Biochemist: The target is bacterial PhnG, a phosphonate C-P lyase system protein: MKYDADYVMCECPLEPLKGFVEEIEKDYPVRVVKSPDVCLTMVRAEDSLEKQEFYLGEVLTTECEVEVQGEAGYGLCIGEEPVRGYCIAVMDALVRCASDDRRIKEFLDGQSEAVHQSEKEEYARSLQTRVDFKLMEED

The starting antibody Fv is: VH: EVQLQQSGPELVKPGASVKMSCKASGYYSLKFAINWVKQSHGKSLEWIGRIFPALDEIFYNQKFKGKATLTVDKSSRTAHMELRSLTSADSALYFCVRSLDVNLKVMAYWGQGTTVTVSS VL: DILLTQSPAILSVSPGERVSFSCRASQSLLLFLHWYQQRTNGSPRLVIKYTNQLQSGIPSRFSGSGSGTDFTLSINSVESEDIADYYCQQSDSYPFTFGGGTKLEIK

Computed backbone of the complex, before any changes:
């Protein structure tokens, strides 16, 4: 299975992510465009029988925007996660402006494998019940 | 400008409980978090906890778990903090602090403080 | 808990001088460090958020800098109204914690 890099960053352990960003910032100065902000975001779901959207509730989401070497980076994650939101934004910019730096790909690959393995174990336990959600931008 | 109005000073005996209130004027929404902060002897600042009424979420500093109880009356939009089993160590100035936006990312708007004096 | 160490405890400067307040963290905060001013008998007032962002209503003579574990609040030309205690506060991790404060005095 392959995972989207944004999904991996939302699900990976925070401390390794924070530690990596702390080290990489020594080599890549970061400019904050939009500080980490936590907002209520409306969540909609689709009724599987009637295929209609209905209001499910509101959740906190975190968003952040940075710039690294002229490349924009965007961080979005579910929850009150300002540190994670910032780190995701930094990594998003780095994958574009620092594609030749092997440290970035190696970190992302390692986290992707960790998330993939964790989800295989959870899937084996859960017996396959899933609910799909759509997240909406907070107004 | 947002102003938080806190209840008046409390003089209480050891072992008692006290409940103080915090109400915002101006732009007031249940989408803001209310933090509580203790200031001892006009200097030391300690974060007690935060309540976020929109999602009924409460976080406590572990140091104050069991000592402080945070609530919000949503109809009157009034936050409360109750301190129980008071000792002289609880004598302090207590602030409520509203977040800058929906969450407690930044503690921005401070009340005037409620003085609690515990005397034997 | 993240320890914030402010130094020195007291800064004494002449009107119009530049002054800098130091805050050092026991672990990296990235940008999650904020500064407050508290005048005698007053409530704390947010001055700088996220290391270097000036809060609305705060004079432009205030600025912030730093990253990681070392942070600075600066006033480029001190005025008498700046006499206060200054605190740093981190929002990187719960529980939120404050520095011990630095008192600014005007000679």
């Amino acid at each position: 299975m392959k995972y989207d890099a944004d999904y991996v960053m939302c699900e990976c352990p925070l401390e390794p992510l924070k530690g990596f960003v702390e080290e990489i910032e020594k080599d890549y100065p970061v400019r904050v465009v939009k500080s980490p902000d936590v907002c209520l975001t409306m969540v909609r779901a689709e009724d599987s029988l009637e295929k209609q959207e209905f209001y499910l509730g509101e959740v906190l989401t975190t968003e952040c925007e940075v710039e690294v070497q002229g490349e924009a980076g965007y961080g979005l994650c579910i929850g009150e996660e300002p540190v994670r939101g910032y780190c995701i934004a930094v990594m998003d910019a780095l994958v574009r402006c620092a594609s030749d730096d092997r440290r970035i790909k190696e970190f992302l690959d390692g986290q992707s494998e960790a998330v993939h393995q964790s989800e295989k174990e959870e899937y084996a336990r859960s017996l396959q019940t899933r609910v799909d959600f759509k997240l909406m931008e907070e107004d | 400008e947002v102003q938080l109005q806190q209840s008046g000073p409390e003089l209480v005996k050891p072992g008692a409980s006290v409940k103080m209130s915090c109400k915002a004027s101006g732009y007031y929404s249940l989408k803001f978090a209310i933090n509580w902060v203790k200031q001892s002897h006009g200097k030391s600042l300690e974060w007690i906890g935060r309540i976020f009424p929109a999602l009924d979420e409460i976080f406590y500093n572990q140091k104050f778990k069991g000592k402080a109880t945070l609530t919000v009356d949503k109809s009157s939009r009034t936050a409360h903090m109750e301190l129980r089993s008071l000792t002289s160590a609880d004598s302090a100035l207590y602030f409520c602090v509203r977040s800058l936006d929906v969450n407690l990312k930044v503690m921005a708007y401070w009340g005037q403080g409620t003085t609690v004096t515990v005397s034997s | 808990d993240i320890l914030l160490t402010q130094s020195p405890a007291i800064l004494s400067v002449s009107p119009g001088e530049r002054v800098s307040f130091s805050c050092r963290a026991s672990q990296s905060l990235l940008l999650f460090l904020h500064w407050y001013q508290q005048r005698t008998n007053g409530s704390p007032r947010l001055v700088i958020k996220y290391t270097n962002q000036l809060q609305s209503g705060i004079p432009s003579r205030f600025s912030g800098s730093g990253s990681g574990t070392d942070f600075t609040l600066s006033i480029n030309s001190v005025e008498s109204e700046d006499i206060a205690d200054y605190y740093c506060q981190q929002s990187d991790s719960y529980p939120f914690t404050f520095g011990g404060g630095t008192k600014l005095e005007i000679k």

Structural biologist: Every structure and effect here comes from a computed assessment of a predicted interface, not from measurement.

Biochemist: Numbering each chain sequentially, with H: for heavy, L: for light and no prefix for the target, what does H:V102I + L:Y94F do?

Structural biologist: H:V102 grazes V38 and C39, and L:Y94 hydrogen-bonds to E80. The variant is a poorer predicted binder than the start. H:I102 grazes only V38, L:F94 lacks the hydroxyl for E80, and H:K31 loses its packing against L40. Either mutation could be responsible.

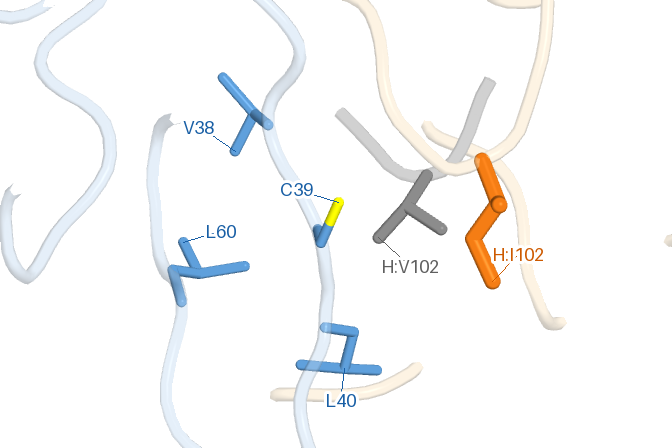
H:V102I beside V38, C39, L40 and L60, with the old side chain gray, the new orange and target residues blue. Each close-up shows one of several predicted models, with close polar atoms joined by dashes; the text counts only contacts that most of the models share.

Biochemist: And H:V102I + L:F32W?

Structural biologist: Besides the light contact at H:V102, this alters L:F32, which nestles among P36, P82, V83 and Y86. The result is a far poorer predicted binder, with no reliable placement on the target. Tryptophan may be too bulky for that hydrophobic patch.

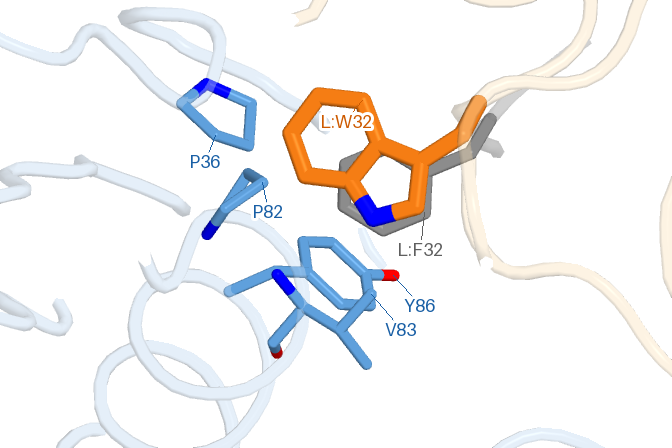
L:F32W overlaid on the earlier design's pose, with P36, P82, V83 and Y86.

Biochemist: What about L:L30N + L:F32Y?

Structural biologist: In CDR-L1, L:L30 rests against E22 and Y86, next to the L:F32 patch. This too is a much poorer predicted binder, and its pose is uncertain. Both mutations add polar groups, which may be costly to bury there.

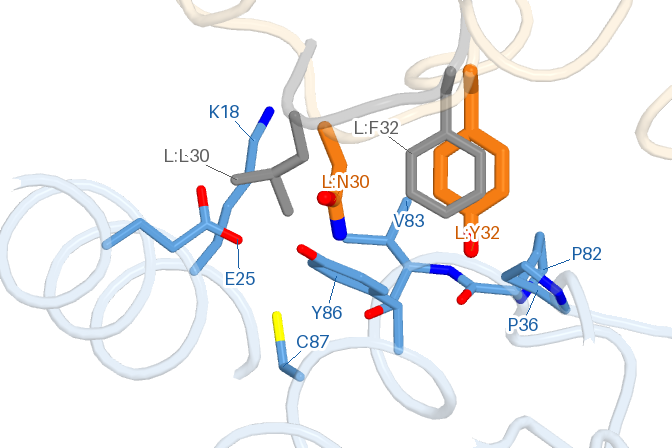
L:L30N + L:F32Y superimposed on the earlier pose, near K18, P36, P82, V83 and Y86.

Biochemist: How does H:V102S + L:L31I fare?

Structural biologist: H:V102 skims V38 and C39, while L:L31 packs only against Y86. This is a better predicted binder and becomes the current lead. H:S102 just brushes D37, V38 and C39, but L:I31 reaches V32 and P36 as well as Y86. That wider hydrophobic contact plausibly helps, though the serine may contribute.

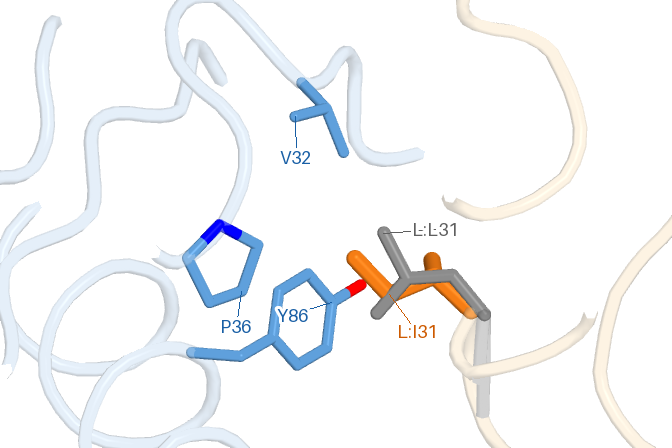
L:L31I with V32, P36 and Y86.

Biochemist: On that lead, what does H:K31M + L:Y50D do?

Structural biologist: H:K31 lightly touches L40 and E58. L:Y50 lies against S35 and P36 and hydrogen-bonds to the P36 backbone. The pair makes a poorer predicted binder. H:M31 packs against L40 and L60, but L:D50 only hydrogen-bonds to S35, and a backbone bond to V38 shifts from H:L104 to H:S102. Losing the ring against proline probably outweighs the gains.

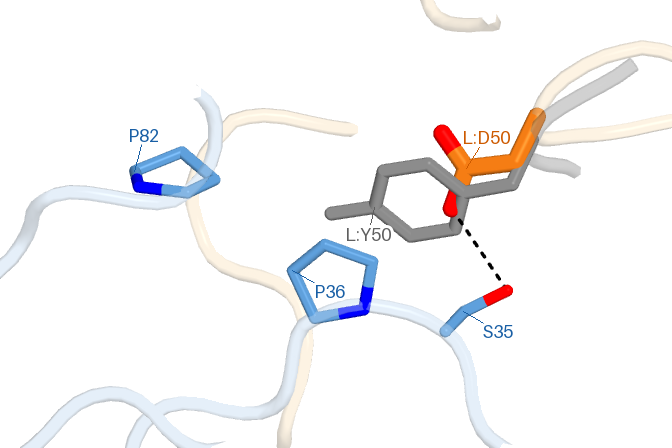
L:Y50D with S35, P36 and P82.

Biochemist: And L:L30E + L:F32I?

Structural biologist: In the current lead, L:L30 touches K18, E22 and Y86, and L:F32 covers P36, P82, V83 and Y86. The variant is a far poorer predicted binder, lacking a dependable pose. Glutamate might repel E22, and isoleucine cannot reproduce a flat aromatic face.

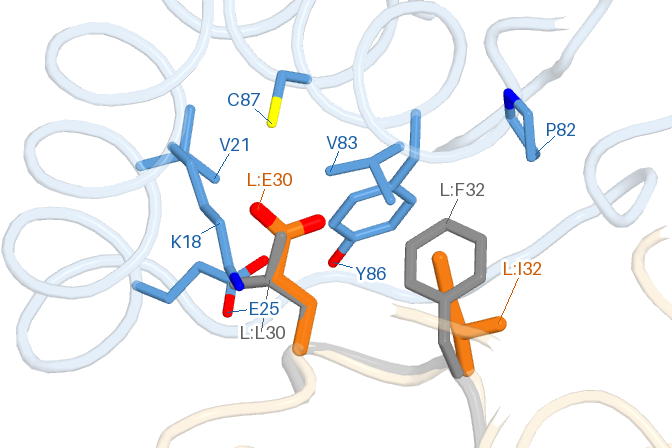
L:L30E + L:F32I overlaid on the earlier pose, near K18, E25, P82, V83 and Y86.

Biochemist: What happens with H:K105R + L:D92Y?

Structural biologist: H:K105 lies against E80 and P82, and L:D92 forms a salt bridge with K18. Together the mutations give a better predicted binder, now the current lead. H:R105 adds V38 packing and a salt bridge to E80. L:Y92 hydrogen-bonds to K18 and E22 and packs against K18 and V83. Both larger side chains combine polar bonding with packing, so either could explain the gain.

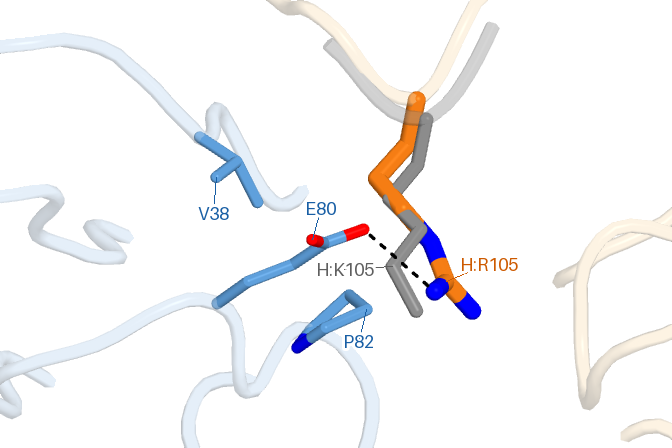
H:K105R with V38, E80 and P82.

Biochemist: How about L:L30P + L:F32L?

Structural biologist: L:L30 now touches E22 and Y86, and L:F32 still occupies its hydrophobic patch. This is a much poorer predicted binder, with no trustworthy pose to inspect. Proline may distort the loop, and leucine may fill the patch less well than phenylalanine.

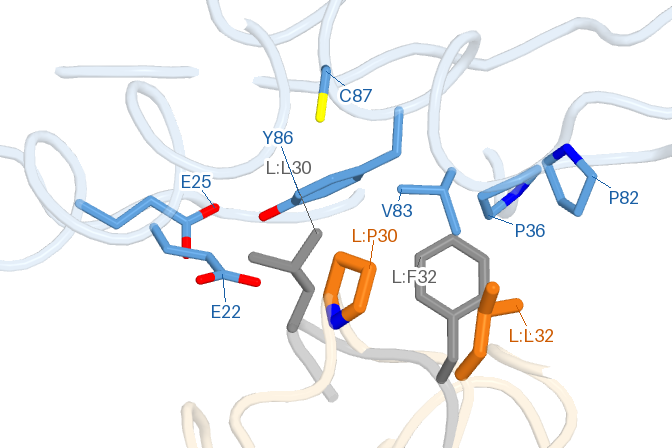
L:L30P + L:F32L superimposed on the earlier pose, near E22, P36, P82, V83 and Y86.

Biochemist: And H:F59K + H:N103V?

Structural biologist: H:F59 grazes E80. H:N103, in CDR-H3, packs against D37 and hydrogen-bonds to it and to the backbones of P36 and V38. The outcome is a poorer predicted binder. H:K59 still only grazes E80, H:V103 merely brushes D37 and V38, and H:L104 loses its backbone bond to V38. Valine's side chain cannot hydrogen-bond, which likely loosens the loop from this strand.

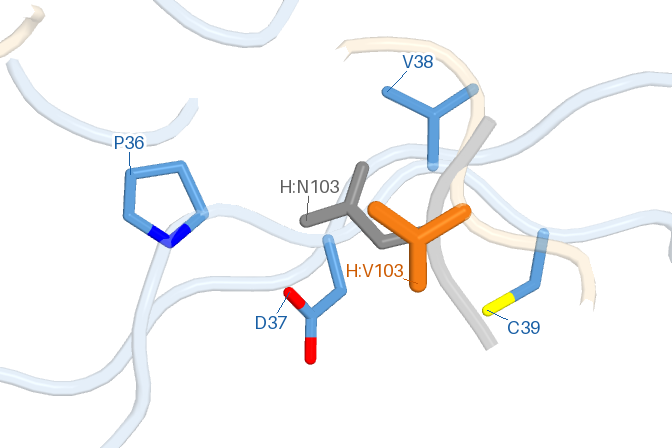
H:N103V with P36, D37, V38 and C39.

Biochemist: What does L:I31L + L:Y50I do?

Structural biologist: L:I31 spans V32, P36 and Y86, while L:Y50 holds S35 and P36. The variant is a far poorer predicted binder. L:L31 retains only Y86 and L:I50 only S35, while L:L30 and L:F32 both lose their Y86 packing. Releasing P36 at two positions may unsettle the surrounding light-chain contacts.

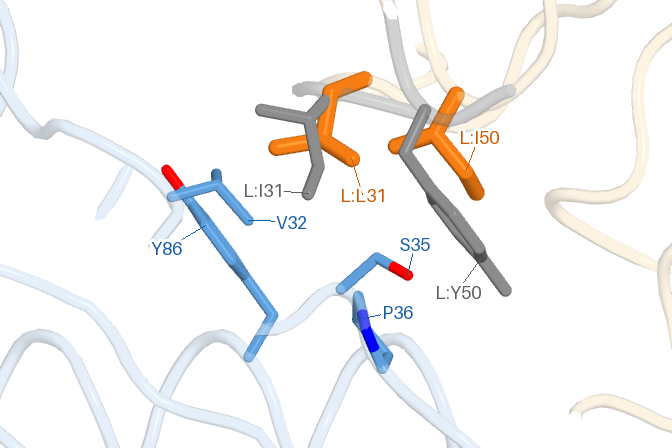
L:I31L + L:Y50I with V32, S35, P36 and Y86.

Biochemist: What about H:S102G + L:Y94L?

Structural biologist: H:S102 skims D37, V38 and C39, and L:Y94 hydrogen-bonds to E80. This is about as good a predicted binder as the current lead, which stays. H:G102 skims the same residues, L:L94 makes no consistent contact, and L:S28 gains a hydrogen bond to E22. The tyrosine's bond to E80 seems dispensable, at least in this combination.

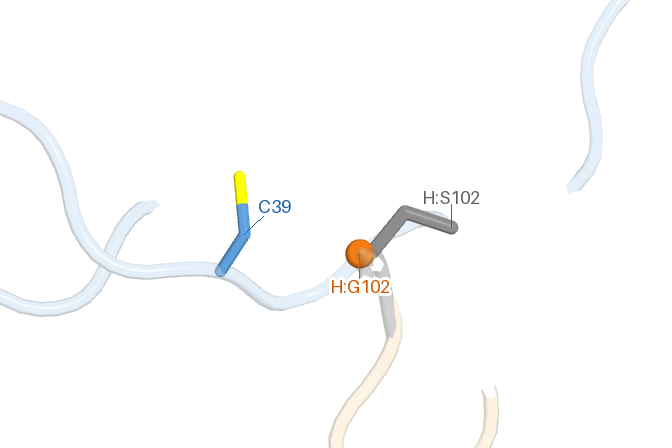
H:S102G beside C39.

Biochemist: And H:R105K + L:Y50K?

Structural biologist: H:R105 touches V38 and P82 and pairs with E80, while L:Y50 sits against S35 and P36. A much poorer predicted binder results, and it cannot be placed reliably. Earlier leads have a defined pose with H:K105, so I suspect the lost tyrosine ring, though its effect is not isolated.

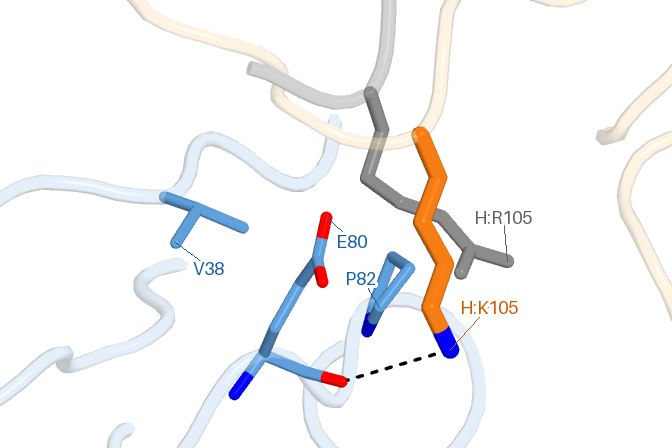
H:R105K overlaid on the earlier pose, with V38, E80 and P82.

Biochemist: How does L:F32W + L:Q53Y fare?

Structural biologist: L:F32 contacts P36, P82, V83 and Y86, whereas L:Q53 hardly reaches V32. This is a far poorer predicted binder. L:Y53 gains V32 packing and a hydrogen bond to the V33 backbone, but L:W32 loses V83 and Y86, and H:N103 lets go of D37. The larger ring probably fits badly against the target helix.

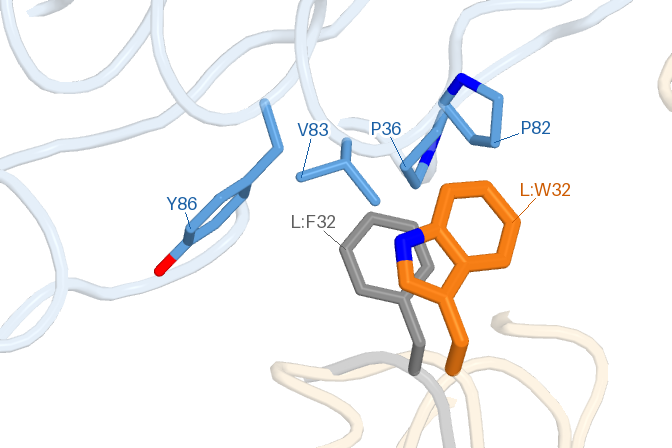
L:F32W with P36, P82, V83 and Y86.

Biochemist: What about H:F52L + L:Y94F?

Structural biologist: H:F52, in CDR-H2, covers L40 and L60, and L:Y94 bonds to E80. The variant is a poorer predicted binder. H:L52 only grazes L60, L:F94 only grazes E80, and the hydrogen bonds of H:N103 rearrange. Since another variant tolerates losing L:Y94, reduced coverage of the two target leucines is the likelier cause.

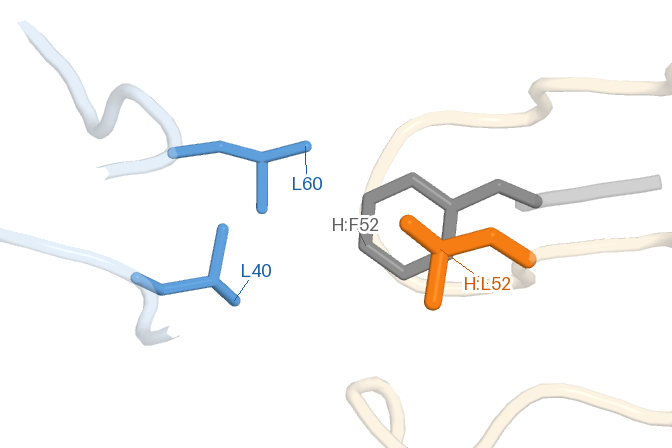
H:F52L with L40 and L60.

Biochemist: And H:L104V + L:I31V?

Structural biologist: H:L104 packs against V38 and L60 and shares a backbone hydrogen bond with V38. L:I31 touches V32, P36 and Y86. Shortening both gives a poorer predicted binder. H:V104 keeps the same partners, but L:V31 loses P36 and H:R105 loses V38. The valines probably leave the interface less well filled.

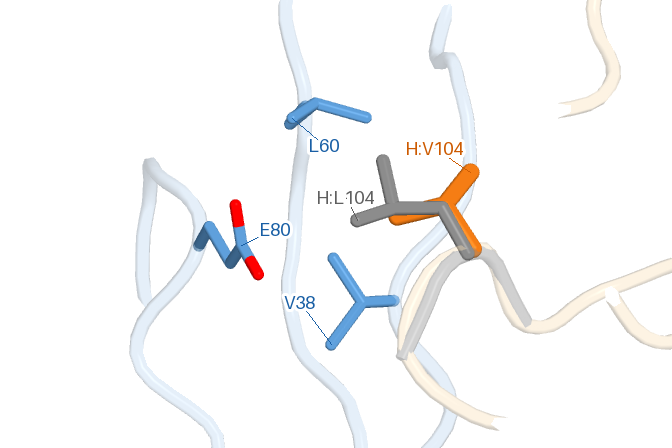
H:L104V with V38, L60 and E80.

Biochemist: What does H:L104I + H:A108L do?

Structural biologist: H:L104 holds V38 and L60, while H:A108 has no consistent target contact. This is a better predicted binder and becomes the current lead. H:I104 keeps the same contacts, H:L108 stays off the target, and L:S28 gains a hydrogen bond to E22. That bond also appears in poorer variants, so the contacts do not explain the gain.

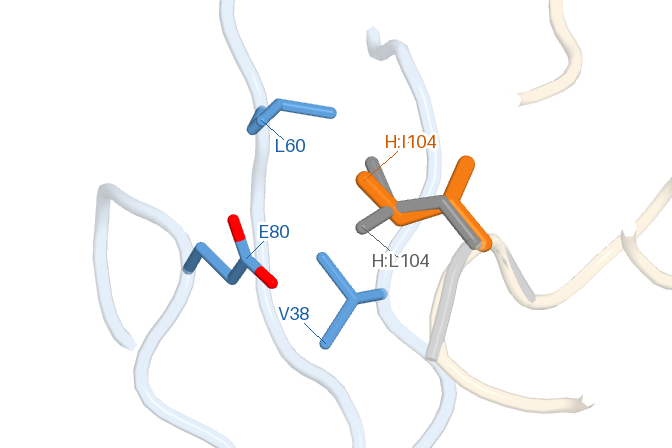
H:L104I with V38, L60 and E80.

Biochemist: Which design is best overall?

Structural biologist: That one, a far better predicted binder than the start, with a confidently modelled interface. It carries H:V102S + H:L104I + H:K105R + H:A108L + L:L31I + L:D92Y: VH: EVQLQQSGPELVKPGASVKMSCKASGYYSLKFAINWVKQSHGKSLEWIGRIFPALDEIFYNQKFKGKATLTVDKSSRTAHMELRSLTSADSALYFCVRSLDSNIRVMLYWGQGTTVTVSS VL: DILLTQSPAILSVSPGERVSFSCRASQSLLIFLHWYQQRTNGSPRLVIKYTNQLQSGIPSRFSGSGSGTDFTLSINSVESEDIADYYCQQSYSYPFTFGGGTKLEIK

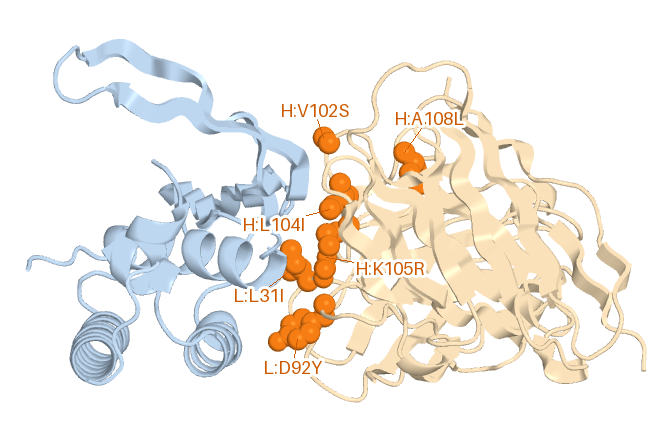
The final complex, with the target pale blue, the binder pale orange and side chains that differ from the start as orange spheres.

Biochemist: So what does this target want from a binder?

Structural biologist: The predictions favor closely fitted hydrophobic coverage around P36 and the helix bearing P82, V83 and Y86, supplied by L:L30, L:I31, L:F32 and L:Y50. Along the D37 to L40 strand, they favor hydrogen bonds from H:N103 and the backbone of H:I104, with H:F52, H:L55 and H:I104 covering the nonpolar V38, L40 and L60 surface. Charged sites suit side chains that both bond and pack: H:R105 at E80 and L:Y92 at K18. H:102 accepts small residues.

They argue against resizing L:F32 or making it polar, replacing the L:Y50 or H:F52 rings, removing the H:N103 amide, or trimming H:104 and L:31 to valine. Because the mutations come in pairs, each single-position preference remains an inference.